User: I want to learn what makes a minibinder better against RecX, a bacterial regulatory protein, from Eubacteriales; the sequence may be only one domain of it.
Target sequence: MPGEEFRRAREKAYRLLACRPRSTAEIFCRLQRCGFAEPVIQEVLSFLQEYGLVDDRAFARDWVNWRLSANPRGREGLFRELRARGVSREVIAETLEELDDGKEYATALSLAQKKVGREGAAYPRHKLAAFLRRRGFSPEIIYRVCQSLSVGNCLDI
The starting binder has 83 residues.
Starting binder sequence: RRREKLRRKFRELYDLYAAYGYADDEEDYDELSAEILSDDLDDDEVLQEIEAFHDMAAAFLRGRGQTGYLDEAERIIRAARAA

Predicted structure:
């Protein structure tokens, strides 16, 4: 039964969304911490979703687009970030399936080229691999990048 | 030393963007700072995350036609880079 608590919770959700984009889970957590009852929170979220005011698929897509344009990550890194925002595994999988594998490799190579800088092939391979792993790139992509840059190619040890 | 300077500059940047309506409250700051200032990151990586936060917030506010933060945000970022 919609009442005063529903209207107060919905008004709070409007203010949260006016500040910046939010996932469904982010709104839920903030309303819960404000002390609203969970059934009321679920009614507000259903309303917001029905009227297109919150959309986790759009949120995930916008997050990925932003992240890839600013300090990029590999698929595993994007997964972790979106999970931290409370986006469901299903929505994340859908969003990440749209990414081009060749583009992910090109991104990793570009980041690695900047990281190694003037040291080039003399840059320690384990440091480069750790850097790319923290960015969420797969072992296969890391291997390809290290080979492409000839990092740590001293094989007579 | 450098990490503490970066922490202070991130706090200043967060407070700036909060004044323009981008951020929410102290809990929001605590969550963001735990990620941006993580002990798992070295200081150069922390700076990069501070710059990424700045880029996201500025893009959002610019999309709303707000630009009054630019001069102070650039000063904060410049100081963070010099740390």
């Amino acid at each position: 039964m919609p009442g005063e608590e529903f209207r107060r919770a919905r008004e709070k959700a409007y203010r949260l969304l006016a500040c910046r984009p939010r996932s469904t889970a982010e709104i839920f957590c903030r309303l819960q911490r404000c002390g609203f009852a969970e059934p009321v929170i679920q009614e507000v979220l259903s309303f917001l979703q029905e009227y297109g005011l919150v959309d986790d698929r759009a949120f995930a897509r916008d997050w990925v687009n932003w992240r890839l344009s600013a300090n990029p990550r590999g698929r595993e890194g994007l997964f972790r970030e979106l999970r931290a925002r409370g986006v469901s595994r299903e929505v994340i999988a859908e969003t990440l399936e749209e990414l081009d594998d060749g583009k992910e490799y090109a991104t990793a190579l570009s980041l690695a080229q900047k990281k190694v800088g003037r040291e080039g092939a003399a840059y320690p391979r384990h440091k480069l691999a750790a850097f790319l792993r923290r960015r969420g790139f797969s072992p296969e992509i890391i291997y390809r990048v290290c080979q492409s840059l000839s990092v740590g190619n001293c094989l007579d040890i | 030393r450098r990490r503490e300077k970066l922490r202070r500059k991130f706090r200043e940047l967060y407070d700036l963007y909060a004044a323009y309506g981008y951020a929410d409250d102290e809990e929001d700051y605590d969550e963001l700072s735990a990620e941006i200032l993580s002990d798992d990151l070295d200081d150069d990586e922390v700076l990069q995350e501070i710059e990424a936060f700045h880029d996201m917030a500025a893009a959002f506010l610019r999309g709303r036609g707000q630009t009054g933060y630019l001069d102070e945000a650039e000063r904060i970022i410049r100081a963070a880079r010099a740390a």
How does it sit on the target?

Expert: In the model, an acidic binder faces a strongly basic surface. Loop residues D24 and D25 pair with target R30. On helix 2, E27 and E31 pair with target R33, D28 with R20 and E35 with R85. On helix 3, E45 pairs with target R134 and R135, while E49 pairs with R67 and R73 and hydrogen-bonds to N71. Among these charges lies a greasier patch: A52 and M56 pack against target W63 and W66, and F60 against C19, R20 and P21. Everything here, structures and binding effects alike, is computed from models, and no experiment has tested it.

User: Characterise the effect of Q48L on binding to the target.

Expert: Predicted binding improves, so L48 joins the parent sequence. Q48, on helix 3, hydrogen-bonds to target R135; L48 gives that up and packs on target N71 instead. One polar contact is traded for one packing contact, which doesn't by itself explain the gain. Perhaps leucine is simply easier to bury than glutamine, which must keep its polar group satisfied.

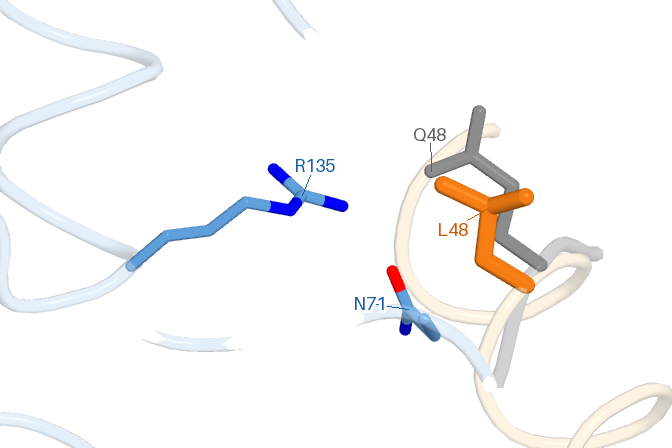
Close-up of Q48L with target N71 and R135; the old side chain is gray, the new one orange and the target blue. The close-ups each come from a single predicted structure, whose polar contacts are dashed; the text goes by what most predictions agree on, which may be fewer bonds.

User: Could E27D/E31R cost the binder some of its grip on the target?

Expert: No, the predicted grip stays about as before, and the parent sequence keeps both glutamates. Both sites are on helix 2. E27 pairs with target R30 and packs on R33; D27 still packs on R33 and now pairs with it. E31 loses its salt bridge with R33, and R31 sits near target R85, a like charge. Elsewhere, binder E49 gains a salt bridge with target R135. These gains and losses may offset each other, but the pair can't show what either edit does alone.

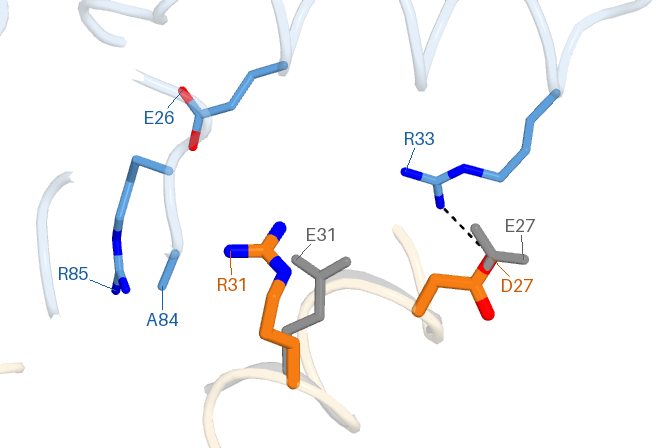
Close-up of E27D/E31R with target E26, R33, A84 and R85, the old binder laid onto the new pose.

User: Explain what D44P does to the binding of the binder.

Expert: It is predicted to impair binding severely, and D44 stays. D44, on helix 3, only grazes target K115, so little contact is at stake. With P44, the model no longer settles on a trustworthy pose. The likelier problem is the backbone: proline can disturb a helix, though that is an inference.

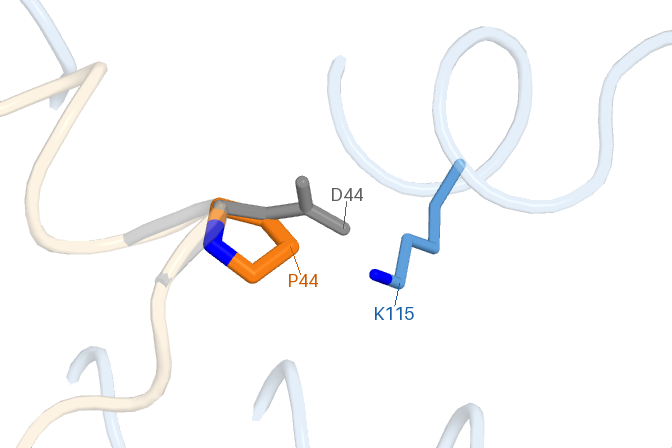
Close-up of D44P with target K115, the mutant laid onto the earlier design's pose.

User: Characterise the effect of D55P, also on helix 3, on binding to the target.

Expert: Predicted binding is essentially unaltered, and the parent sequence keeps D55. Aspartate and proline alike make only slight contact with target A70, which fits the flat result. Proline's effect evidently depends on where in the helix it falls.

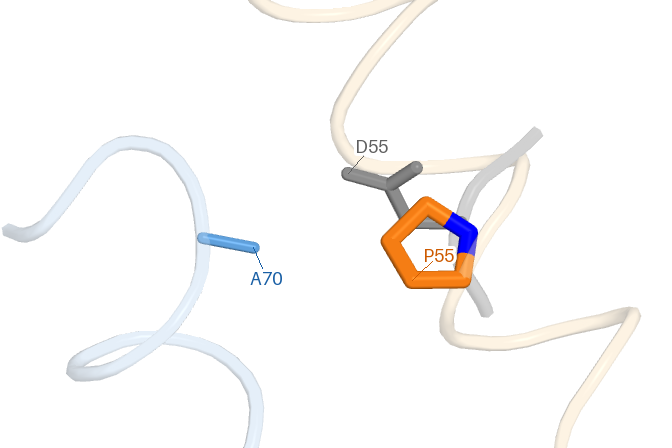
Close-up of D55P with target A70.

User: Could K9R/E45D cost the binder some of its grip on the target?

Expert: No, the grip is predicted to tighten, and both edits enter the parent sequence. Position 9, on helix 1, has no steady contact with the target as lysine or arginine. On helix 3, E45 pairs with target R134 and R135, whereas the shorter D45 keeps only the R135 salt bridge. The contacts don't account for the gain, and the two edits aren't separated.

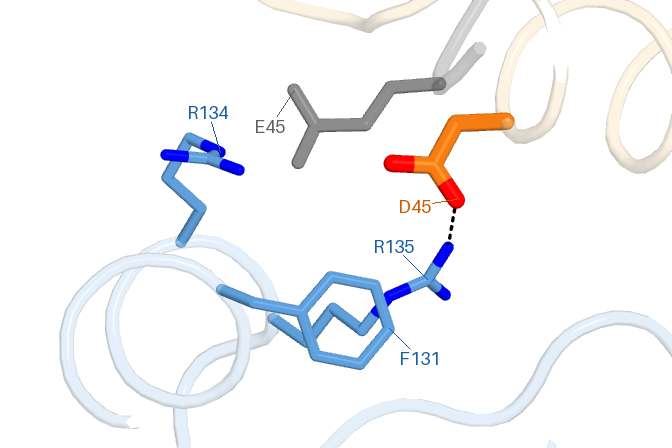
Close-up of E45D with target F131, R134 and R135.

User: Explain what A23G/Q66R does to the binding of the binder.

Expert: It is predicted to enhance binding, and the parent sequence takes on both edits. In the loop before helix 2, residue 23 touches target C19 only lightly, before and after. Residue 66, in a later loop, has no steady contact either way. Elsewhere, binder E27 gains packing on target R30, while binder R64 loses its hydrogen bond to the backbone of target A18. That mixed picture leaves the improvement unexplained, and neither edit can claim it.

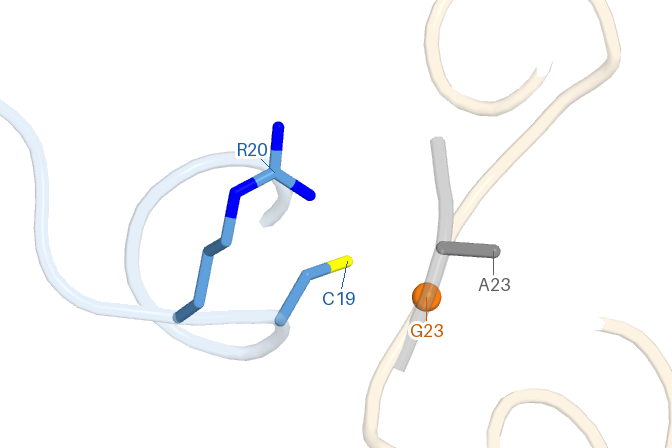
Close-up of A23G with target C19 and R20.

User: Characterise the effect of G21S/D28N on binding to the target.

Expert: Binding is predicted to suffer badly, so G21 and D28 stay. In the loop, residue 21 brushes target A18 and C19 as glycine or serine. On helix 2, D28 pairs with target R20 and R22, but N28 only grazes R22 and R30. Binder Y22 also loses its packing on R20, and D24 its salt bridge with K12, despite new packing of F60 on A18. Asparagine has no charge to offer these arginines, a plausible cause, though G21S came with it.

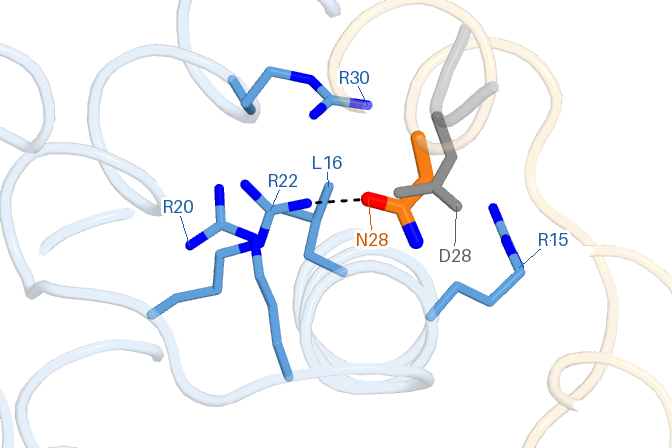
Close-up of D28N with target R15, L16, R20, R22 and R30.

User: Could E27I/M56W cost the binder some of its grip on the target?

Expert: Yes, the grip is predicted to loosen greatly, and the parent sequence is unchanged. E27, on helix 2, packs on and pairs with target R30 and R33; M56, on helix 3, packs on W66. The mutant has no pose reliable enough to read new contacts from. Isoleucine can't replace glutamate's charge, and tryptophan is much bulkier than methionine; either could contribute, and the pair doesn't say which matters.

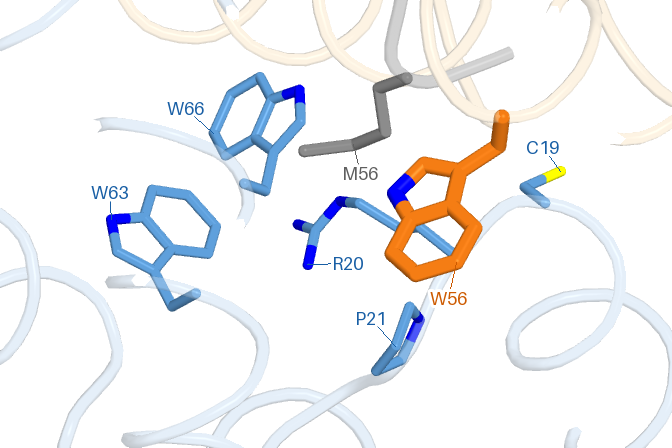
Close-up of M56W with target C19, R20, P21, W63 and W66.

User: Explain what D55T does to the binding of the binder.

Expert: It is predicted to enhance binding, and T55 joins the parent sequence. D55 only brushes target A70, while T55 forms a hydrogen bond with target W66. Being a single edit, it earns the credit, and the new bond is a reasonable explanation. Threonine keeps a polar group here without aspartate's charge.

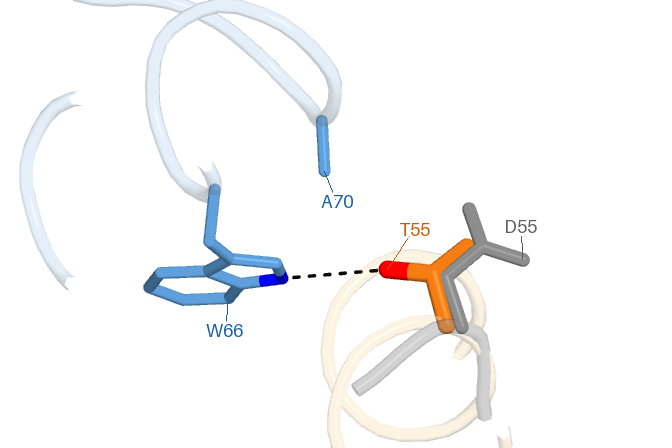
Close-up of D55T with target W66 and A70.

User: Characterise the effect of D28E on binding to the target.

Expert: Predicted binding is about unaltered, and D28 stays. E28 keeps the salt bridges with target R20 and R22 and adds packing on R20. The backbones of binder G23 and target C19 also form a hydrogen bond. Against that, D24 loses packing on C19, D25 its salt bridge with K12, and E27 its packing on R30. The preserved negative charge probably matters more than the extra length.

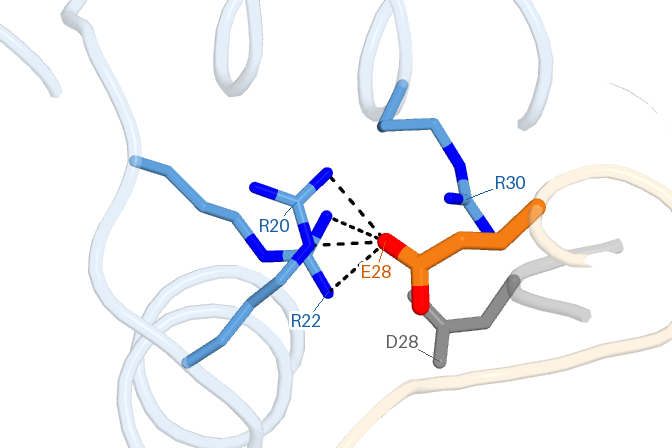
Close-up of D28E with target R20, R22 and R30.

User: Could L32F/A52F cost the binder some of its grip on the target?

Expert: Yes, the grip is predicted to weaken sharply, and neither edit is kept. On helix 2, residue 32 packs on target R20 as leucine or phenylalanine. On helix 3, F52 packs on target W63, W66, R67 and A70, more than A52 does, but A52's backbone hydrogen bond to W66 disappears. So does T55's hydrogen bond to W66, along with salt bridges from D25 to K12 and from E31 to R30. A bulky ring at 52 may crowd its surroundings, though the pair leaves this unproven.

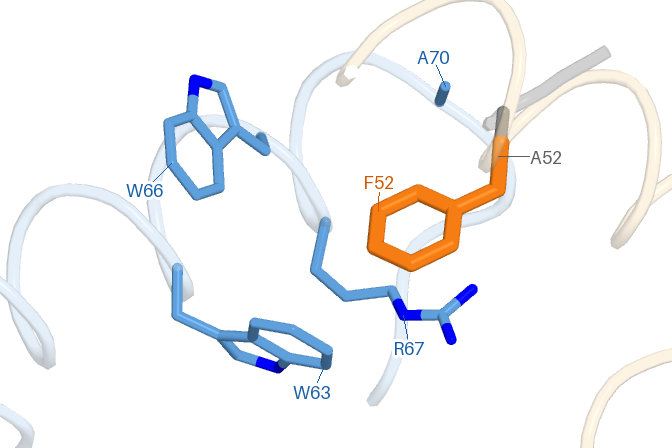
Close-up of A52F with target W63, W66, R67 and A70.

User: Explain what E49D does to the binding of the binder.

Expert: It is predicted to impair binding severely, and E49 remains. On helix 3, E49 pairs with target R67 and R73 and hydrogen-bonds to N71. D49 keeps the N71 and R73 contacts but loses R67. The charge is the same, so the shorter side chain's reach is the likely shortfall.

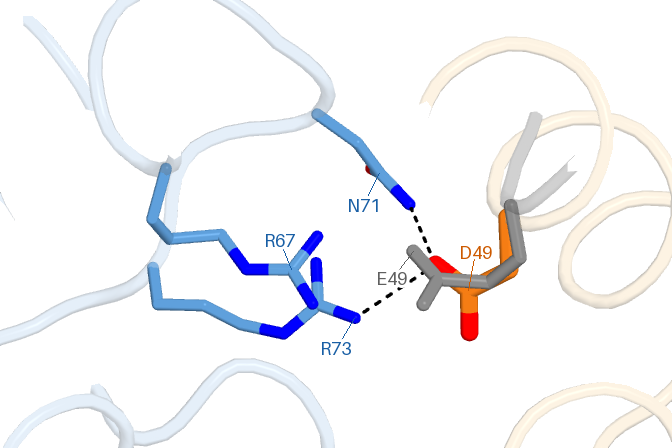
Close-up of E49D with target R67, N71 and R73.

User: Characterise the effect of D45H/E49N on binding to the target.

Expert: Binding is predicted to suffer greatly, and the parent sequence keeps both acids. D45 pairs with target R135, and E49 holds R67, R73 and N71. The mutant yields no dependable pose, so its contacts can't be compared. Removing two acids from a basic surface is a likely cause, but their shares can't be divided.

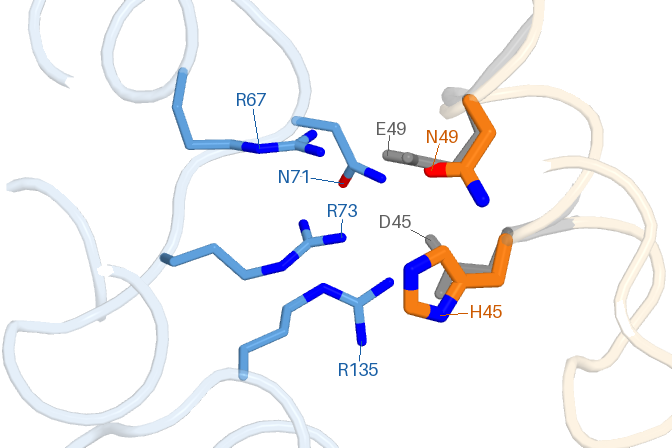
Close-up of D45H/E49N with target R67, N71, R73 and R135, the mutant laid onto the earlier design's pose.

User: Could Y22E/E49R cost the binder some of its grip on the target?

Expert: Yes, the grip is predicted to fail badly, and both edits are dropped. In the loop, Y22 packs on target R20, whereas E22 only grazes R15. R49 places a positive charge near target R67 and R73, where E49 formed salt bridges. The whole pose shifts: E35 gains a salt bridge with R67 and M56 packs on R20, but D24 loses its contacts with K12, C19 and R30. Repulsion at 49 probably contributes, though Y22E is not ruled out.

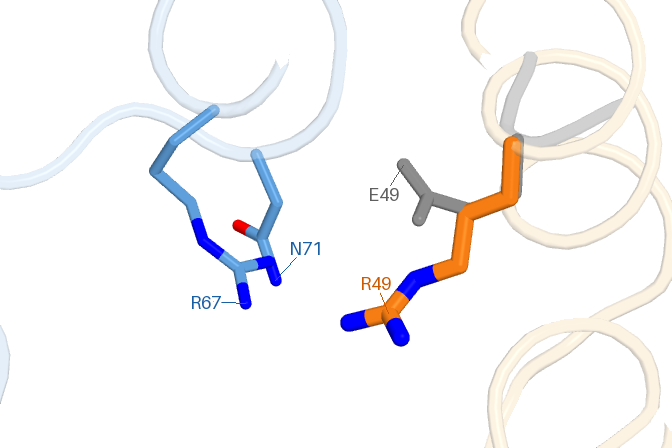
Close-up of E49R with target R67 and N71, the old binder laid onto the new pose.

User: Explain what D28E/M56F does to the binding of the binder.

Expert: It is predicted to enhance binding, and both edits enter the parent sequence. E28 again pairs with target R20 and R22 and packs on R20. F56 packs on target P21, W63 and W66, where M56 reaches only the two tryptophans. The G23 to C19 backbone hydrogen bond forms, and D24 packs on L16 and R30 rather than C19; D25 loses its salt bridge with K12, and E27 its packing on R30. D28E alone left this same parent about level, so M56F probably matters, by itself or together with E28. An aromatic ring suits this greasy patch.

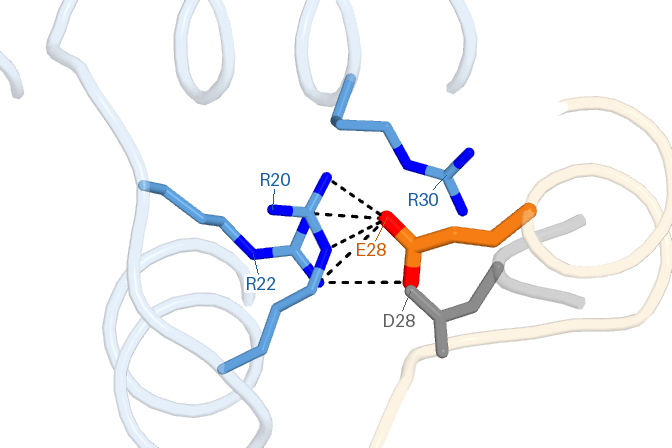
Close-up of D28E with target R20, R22 and R30.

User: Characterise the effect of D42T on binding to the target.

Expert: Binding is predicted to suffer greatly, and D42 stays. In the loop before helix 3, D42 pairs with target K115; T42 only grazes R134. D24 also loses its packing on L16 and R30, while R64 regains its hydrogen bond to the backbone of A18. Threonine carries no charge to match the lysine, which likely explains much of the loss.

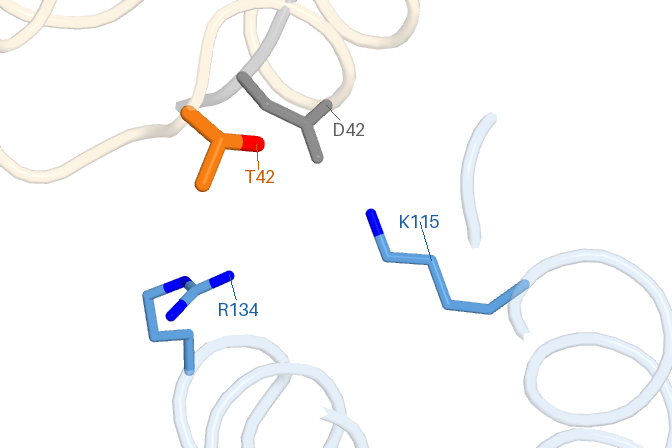
Close-up of D42T with target K115 and R134.

User: Which design is best overall, and what does this target want from a binder?

Expert: The best is the D28E/M56F mutant, predicted to bind far better than the start.
Final binder sequence: RRREKLRRRFRELYDLYAAYGYGDDEEEYDELSAEILSDDLDDDDVLLEIEAFHTFAAAFLRGRGRTGYLDEAERIIRAARAA

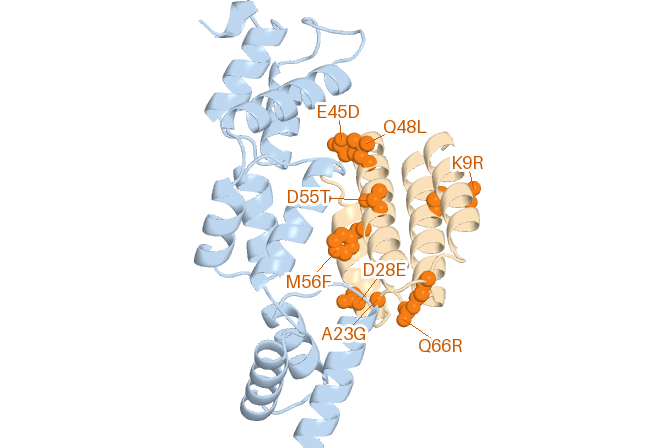
The whole final complex, with the target pale blue, the binder pale orange and the side chains that differ from the start shown as orange spheres.

The predictions favor acids facing the target's arginines and lysines. E49 is the clearest case: even aspartate falls well short, and the asparagine and arginine mutants, each paired with another edit, also fare badly. D42 should keep its charge too. Position 28 accepts aspartate or glutamate, while asparagine fails alongside G21S. At 45, aspartate serves well, though it arrived with K9R. E27 tolerates aspartate alongside E31R; isoleucine fails alongside M56W. D24, D25 and E35 also pair with basic residues, but no edit tests them.

Between the charges, the greasy patch favors fitted side chains over merely larger ones. Phenylalanine looks good at 56, with tryptophan doubtful; alanine is the safer choice at 52; F60 packs there untested. Leucine suits 48, and threonine suits 55 through its hydrogen bond to W66. Best avoided are lost or reversed charge at 49, lost charge at 42, and proline at 44, even though proline is tolerated at 55.